Design review: a nanobody against a YceI-like protein

The target is a lipid/polyisoprenoid-binding YceI-like domain-containing protein from a Flavobacteriaceae bacterium. Its site consists mostly of beta strands, which present a mix of hydrophobic, polar and charged side chains.

Target sequence: MKKTLLFTLLISVNLCSQEFWEIDSNSSFIKYSGNHFLHNWDAQNDEISGLLNIENGTIDNVGVIAKVKDFNSGNSSLDSNAMRVVEALQYPNVIFRSSLIEQNDDRVYLEGVLEFHGIKQNLKVEGKIESLEDQIKINMDFIIKLSDFEIKRPSLLFRKVEDEILVEINLNFDPA

Starting nanobody (VHH) sequence: EVQLVESGGGLVQAGGSLRLSCVASGITLSKAITAWYRQPPGNERDWVATIYDDDTGYADSVKGRFTVSRDNAKNTLYLQMNSLEPEDTATYYCWDLLRDIWGQGTLVTVSS

This is the structural model for those sequences.
């Protein structure tokens, strides 16, 4: 009795799962707060574009771009002066791109490059992350220094604007 | 592997027009934030235009003369350059924000 061995060739196909999520500008913002001896101000940008790449179920990287002109303090003279100070006509974009993202529970750690005023600076920040079925929320606070971006700090009443700027990030991503 | 390939550069007289192309592979341009940059001889790379979805942005020096667009079927980014001036002479690059991928560049020379 001869048994014919039927050899079935199994072709294993390695599927890489890649998803892109995009910033929902209606629910996302970047806010900065500046300080001077006599007054403080903030400005908010609600016109943010960005993409988040998920590869094999893990957030792989994120890119964010915003126009300097879209930061609004509620004071048009302040906004015009800010644009002149950061030379927004020559350097109209603020760009962040991650090089490392690590998530542990509700915490996220980001390393990347922030480009502002034509100057690139390494940025290492930690924040909160919430992953839902159809939404990813990232919230962060961090400090930048105007001098690190070669910005000449303006003076008011013989005192310069403080070098440190507090940045608050609230980003909501939807599946693209 | 993600790749961006520019083409369409060349020598053109002032007042002329050129259309640059950037063919993408490994990414879908309709889901990308992409831009054109240019590097004049001996100078830094300058931002020219950005496109994401239906939103576009332009450097003031090119606004009204240059138009960025995308053909999703060909996965190709375009830069239409009109009313060219000698100061537009540069190597033009396309760029993908998310991956920081640059093309090899295409040289545009505008002669008087």
């Amino acid at each position: 009795m001869k048994k014919t061995l039927l050899f079935t060739l199994l072709i294993s196909v390695n599927l890489c799962s890649q998803e892109f999520w995009e910033i929902d500008s209606n629910s996302s913002f970047i806010k900065y707060s500046g300080n001077h001896f006599l007054h403080n101000w903030d400005a908010q940008n609600d016109e943010i574009s960005g993409l988040l790449n998920i590869e094999n179920g893990t957030i792989d990287n994120v890119g964010v771009i915003a126009k300097v002109k879209d930061f609004n303090s509620g004071n048009s003279s302040l906004d015009s002066n800010a644009m002149r100070v950061v030379e927004a006509l020559q350097y109209p974009n603020v760009i962040f791109r991650s090089s490392l993202i690590e998530q542990n529970d509700d915490r996220v750690y980001l390393e990347g490059v922030l480009e502002f005023h034509g100057i690139k600076q390494n940025l290492k920040v930690e924040g909160k992350i919430e992953s839902l079925e159809d939404q990813i929320k990232i919230n962060m606070d961090f400090i930048i220094k105007l001098s690190d971006f070669e910005i000449k700090r303006p003076s008011l009443l013989f005192r310069k604007v403080e070098d440190e700027i507090l940045v608050e990030i609230n980003l909501n991503f939807d599946p693209a | 592997e993600v790749q961006l390939v520019e083409s369409g550069g060349g020598l053109v007289q002032a007042g002329g027009s050129l259309r640059l192309s950037c063919v993408a592979s490994g990414i879908t341009l309709s889901k990308a934030i992409t831009a054109w940059y240019r590097q004049p001889p001996g100078n830094e790379r300058d931002w020219v235009a950005t496109i994401y979805d239906d939103d576009t942005g332009y450097a003031d020096s090119v606004k009204g003369r240059f138009t960025v667009s995308r053909d999703n079927a060909k996965n190709t980014l375009y830069l239409q350059m009109n009313s060219l001036e000698p100061e537009d002479t540069a190597t033009y690059y396309c760029w993908d924000l998310l991956r920081d991928i640059w093309g090899q560049g295409t040289l545009v020379t505008v002669s008087s």

All structures and binding outcomes here come from a structure prediction model, and none is measured. Residues are numbered sequentially along each chain, not by an antibody scheme.

In the starting binder, CDR3 residues Trp95, Leu97 and Leu98 cover a largely nonpolar surface that includes target Phe20, Leu51, Gly63 and Ile95. Binder Ile33, Trp47, Tyr52, Arg99 and Asp100 complete the interface. Each round is compared with the reference, the best design so far, which is initially this one.

Round 1. Binder Gly57 to Phe in CDR2, together with Arg99 to Thr in CDR3, lowers predicted affinity. In the reference, Gly57 has no lasting partner and Arg99 rests against target Phe20. The model cannot place the variant reliably, so the cost could lie in the added bulk, the shortened side chain or both. Neither substitution is kept.

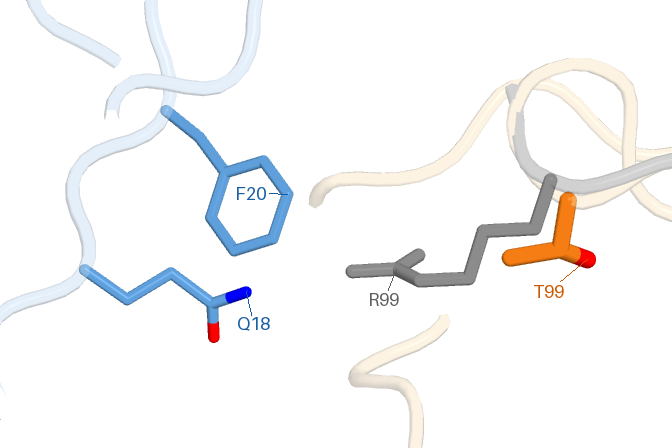
Binder Arg99 to Thr near target Gln18 and Phe20, with the old side chain in gray, the new one in orange and target residues in blue. The close-ups each come from a single predicted structure, whose polar contacts are dashed; the text follows the consensus of the predictions, so the two can differ.

Round 2. Tyr52 to Ile in CDR2 joins Leu97 to Arg and Leu98 to Ile in CDR3, and the predicted effect is strongly negative. Binder Tyr52 normally hydrogen-bonds to target Glu22, Leu97 covers target Gly63 and Ile65, and Leu98 nestles among target Phe20, Leu51, Asn61 and Val62. The variant's position is uncertain, and no single substitution can be blamed. The reference stands.

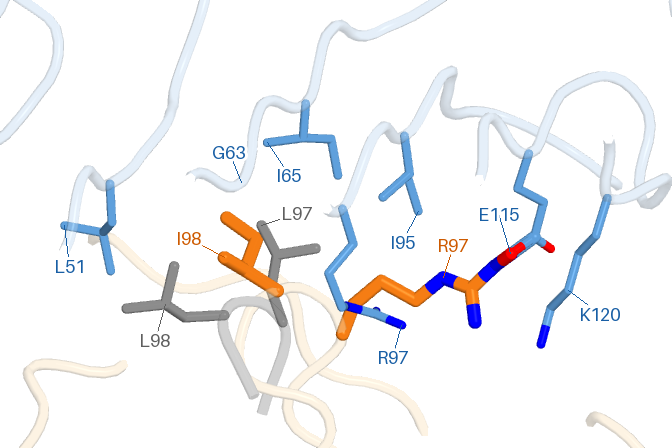
Binder Leu98 to Ile and Leu97 to Arg, with target residues including Leu51, Gly63, Ile65 and Arg97.

Round 3. Leu97 to Arg with Leu98 to Arg is predicted to destabilize the complex severely. No dependable binding mode emerges. Both leucines lie on mostly nonpolar surface, where long, positively charged side chains would probably be costly to bury. The leucines stay.

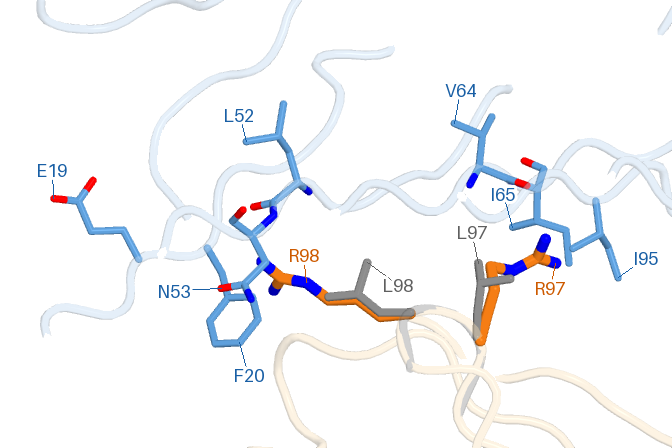
Binder Leu97 to Arg and Leu98 to Arg, laid onto the earlier design's pose near target Phe20, Val64, Ile65 and Ile95.

Round 4. With Ala32 to Pro in CDR1, Tyr52 to Gln and Arg99 to Met, the nanobody is far less likely to bind, by the model. In the reference, Ala32 only grazes target Leu51, while Tyr52 lies against it. Losing the ring or constraining CDR1 with proline might hurt, but the variant has no trustworthy contacts to check. All three are dropped.

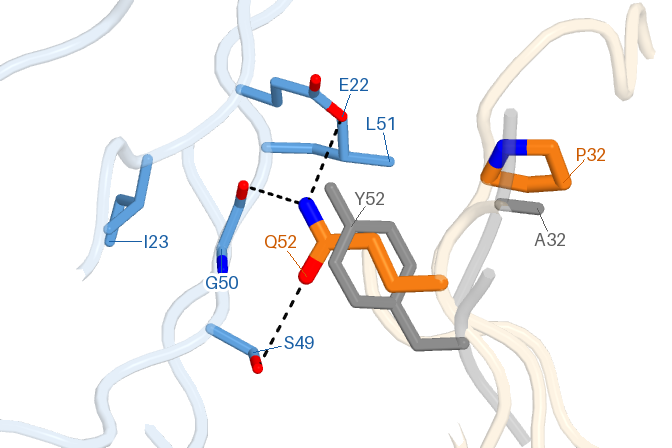
Binder Tyr52 to Gln and Ala32 to Pro beside target Glu22, Ser49, Gly50 and Leu51.

Round 5. Leu97 to Pro, on its own, gives lower predicted affinity. The leucine's contacts with target Gly63 and Ile65 give way to an uncertain arrangement. Proline has less reach and restricts the backbone, either of which could spoil the fit of CDR3. The starting design remains the reference.

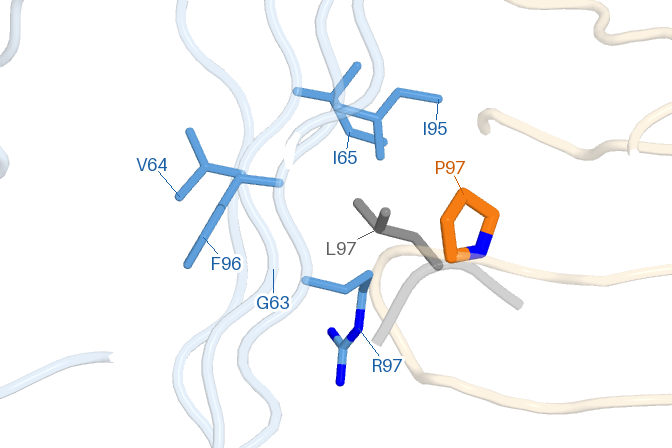
Binder Leu97 to Pro, with target residues including Gly63, Ile65 and Ile95.

Round 6. Gly57 to Asp gives much higher predicted affinity. Where glycine has no lasting contact, aspartate reaches target Lys67 and forms a salt bridge. As this is the only substitution, the new charge pair is the likely source of the gain. The variant becomes the reference.

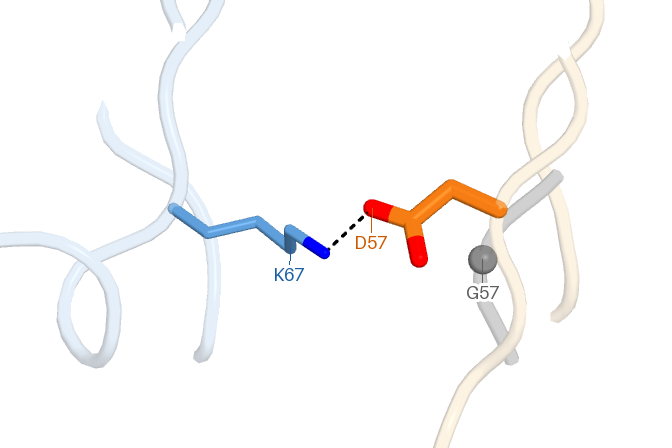
Binder Gly57 to Asp beside target Lys67.

Round 7. Asp57 to Leu has a strongly negative predicted effect. Leucine is similar in shape to aspartate but cannot form the salt bridge with target Lys67, and the model no longer settles on a placement. This suggests that charge matters here more than filling space. Asp57 is retained.

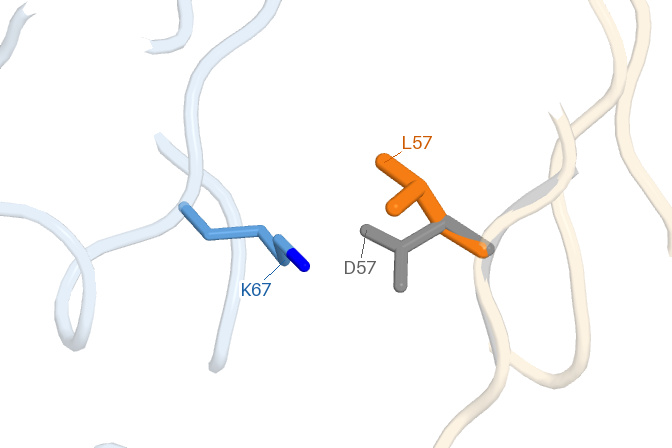
Binder Asp57 to Leu, laid onto the earlier design's pose beside target Lys67.

Round 8. Combining Tyr52 to Asn, Leu97 to Ser and Leu98 to Asn sharply lowers predicted affinity. Small polar groups replace the side chains that cover target Leu51, Gly63, Ile65 and Phe20, and the docking becomes unreliable. Lost hydrophobic burial is a plausible cause, though it cannot be divided among the three. The reference is unchanged.

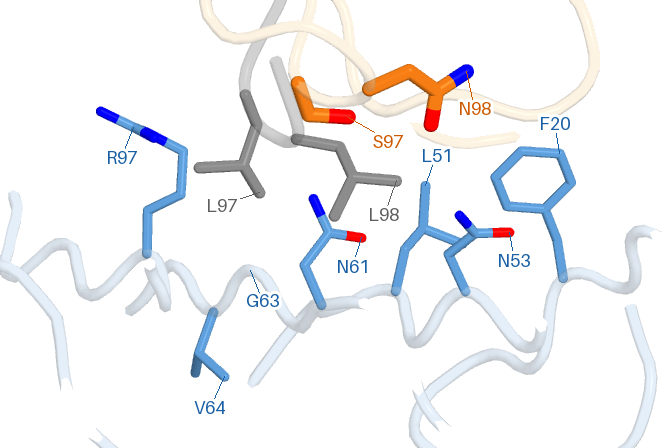
Binder Leu98 to Asn and Leu97 to Ser, laid onto the earlier design's pose near target Phe20, Leu51, Asn61 and Gly63.

Round 9. Tyr52 to Phe and Asp53 to Lys, neighbors in CDR2, are predicted to stabilize the complex. Phe52 gives up the hydrogen bond to target Glu22 but still lies against Glu22 and Leu51. Lys53 forms a salt bridge with that glutamate, whereas Asp53 has no regular partner. The charge pair may outweigh the lost hydrogen bond, although neither substitution is tested alone. Both carry forward.

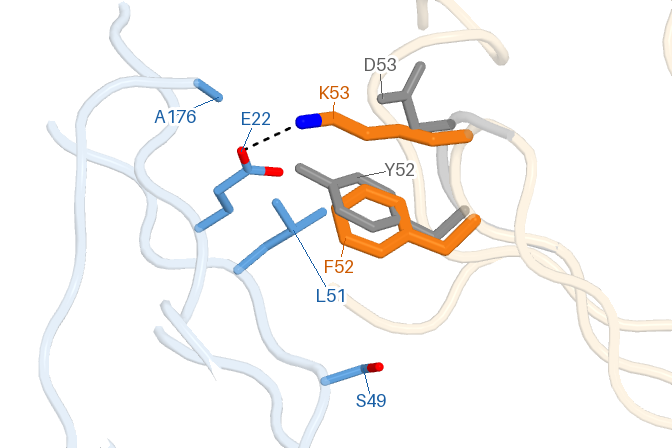
Binder Tyr52 to Phe and Asp53 to Lys, with target Glu22, Ser49, Leu51 and Ala176.

Round 10. Ile33 to Leu in CDR1 and Asp100 to Leu in CDR3 make binding much less likely, by the model. Residue 33 leaves target Ser49, Gly50 and Leu51 for Ile65. Leu100 touches target Asn61 and Arg97 but cannot keep aspartate's salt bridge to the latter. The binder shifts, separating its Trp47, Phe52 and Trp95 from target Asn93, Glu22 and Ile95, respectively. Either substitution could drive the movement, and neither is kept.

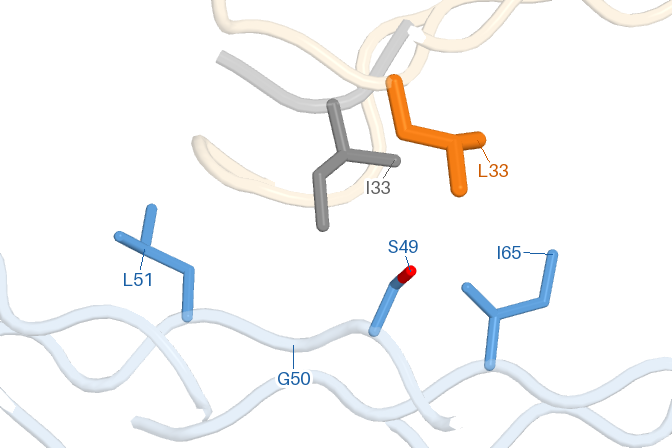
Binder Ile33 to Leu, with target Ser49, Gly50, Leu51 and Ile65.

Round 11. For Ala32 to Val, Asp55 to Ser and Arg99 to Thr, one in each CDR, the predicted effect is positive. Val32 sits against target Phe20 and Leu51, where alanine only brushes Leu51. Position 55 has no persistent contact before or after, and Thr99 gives up arginine's now faint contacts with target Gln18, Phe20 and Arg97. Binder Leu97 also loses touch with target Ile65. Valine's fuller packing is the most visible explanation, but the credit belongs to the set, which enters the reference.

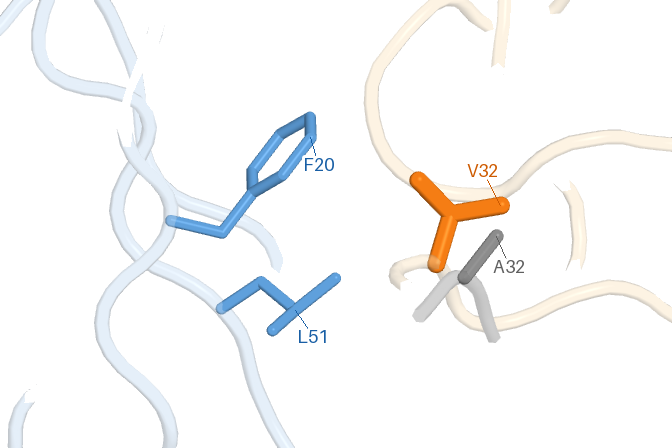
Binder Ala32 to Val beside target Phe20 and Leu51.

Round 12. Leu98 to Ala leaves predicted affinity far lower. Leucine fits among target Phe20, Leu51, Asn61 and Val62, with a backbone hydrogen bond to Asn61. Alanine merely skims target Asn61 and Arg97, and the hydrogen bond disappears, suggesting that the larger side chain also holds the loop in place. Leu98 stays.

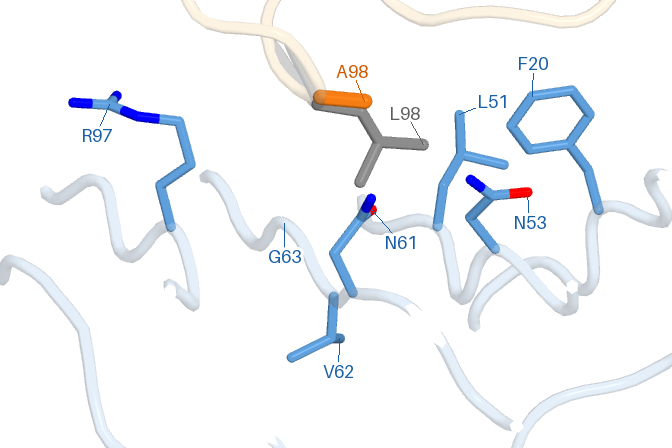
Binder Leu98 to Ala, with target residues including Phe20, Leu51, Asn61 and Val62.

Round 13. Leu97 to Ile is predicted to destabilize the complex. Leucine now rests on target Gly63 alone, while isoleucine also reaches target Val64, Ile65 and Ile95. These wider contacts do not explain the loss, though branching next to the backbone may suit the loop less well. The reference holds.

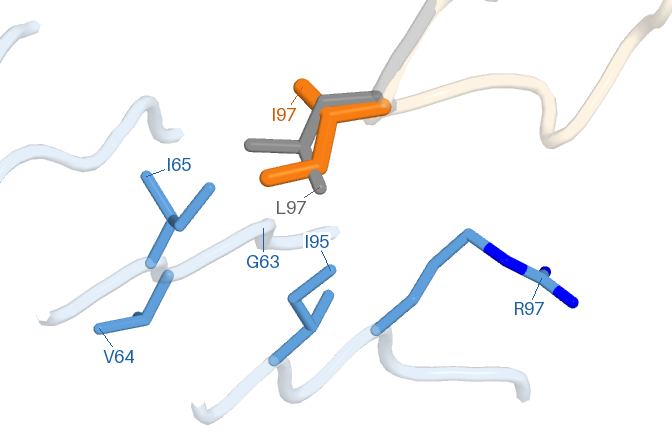
Binder Leu97 to Ile among target Gly63, Val64, Ile65, Ile95 and Arg97.

Round 14. With Leu97 to Thr, the predicted effect is large and negative. The model finds no convincing arrangement for the variant. Threonine is shorter, polar and branched near the backbone, so it probably cannot cover target Gly63 as leucine does. It is not adopted.

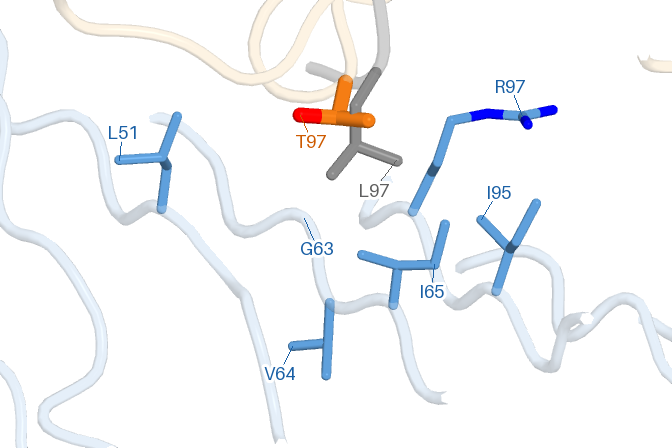
Binder Leu97 to Thr, with target residues including Leu51, Gly63 and Ile65.

Round 15. Asp57 to Arg paired with Leu97 to Gln makes the nanobody far less likely to bind, by the model. Arginine would face target Lys67 with a like charge in place of the salt bridge, and glutamine would bring a polar amide to target Gly63. Either could be responsible, as the new contacts cannot be trusted. Both are discarded.

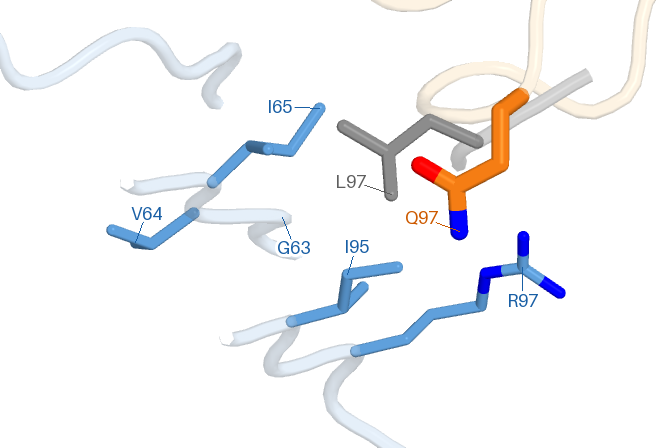
Binder Leu97 to Gln near target Gly63, Val64, Ile65, Ile95 and Arg97.

Round 16. Leu97 to Trp greatly lowers predicted affinity. The leucine's seat on target Gly63 gives way to a poorly defined complex. Tryptophan is hydrophobic, but its rings are probably too large for this spot. Leu97 is retained.

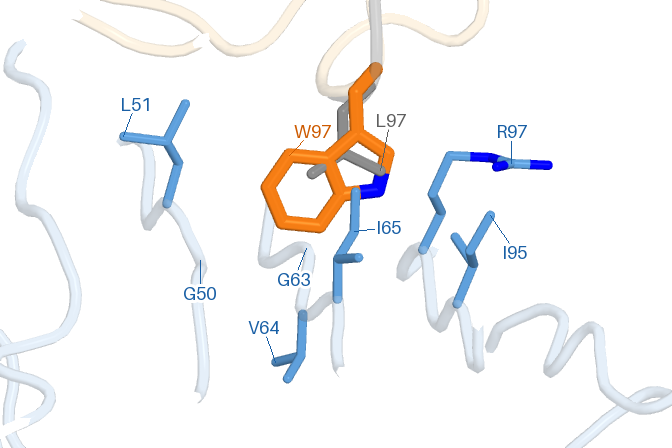
Binder Leu97 to Trp, with target residues including Leu51, Gly63, Ile65 and Ile95.

The best design overall is that of round 11, with much higher predicted affinity than the start. It carries Ala32 to Val, Tyr52 to Phe, Asp53 to Lys, Asp55 to Ser, Gly57 to Asp and Arg99 to Thr.

Final sequence: EVQLVESGGGLVQAGGSLRLSCVASGITLSKVITAWYRQPPGNERDWVATIFKDSTDYADSVKGRFTVSRDNAKNTLYLQMNSLEPEDTATYYCWDLLTDIWGQGTLVTVSS

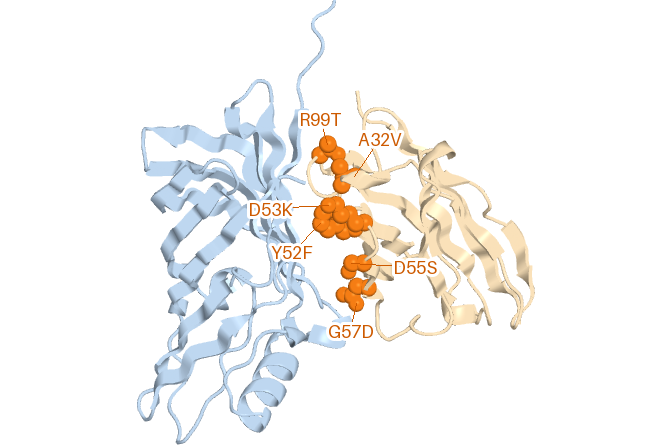
The whole final complex, with the target in pale blue, the binder in pale orange and side chains that differ from the start as orange spheres.

The predictions favor a closely fitted hydrophobic center. Binder Leu98 belongs against target Phe20 and Leu51, and binder Leu97 over target Gly63, where even isoleucine does less well. Binder Val32, Ile33 and Phe52 add nonpolar cover around target Leu51, and binder Trp95 meets target Ile95. Framework Glu44 and Trp47 engage target Tyr91 through Asn93, and binder Lys31 touches target Phe20, though these three and Trp95 are never varied.

Around that center, the predictions favor complementary charges. The best supported is binder Asp57 facing target Lys67. Binder Lys53 facing target Glu22 and binder Asp100 facing target Arg97 fit the same pattern, on evidence from combined substitutions only. By the model, the things to avoid are shrinking Leu98, changing the size, shape or polarity of Leu97, removing the acid at 57, and replacing Ile33 and Asp100 together with leucines.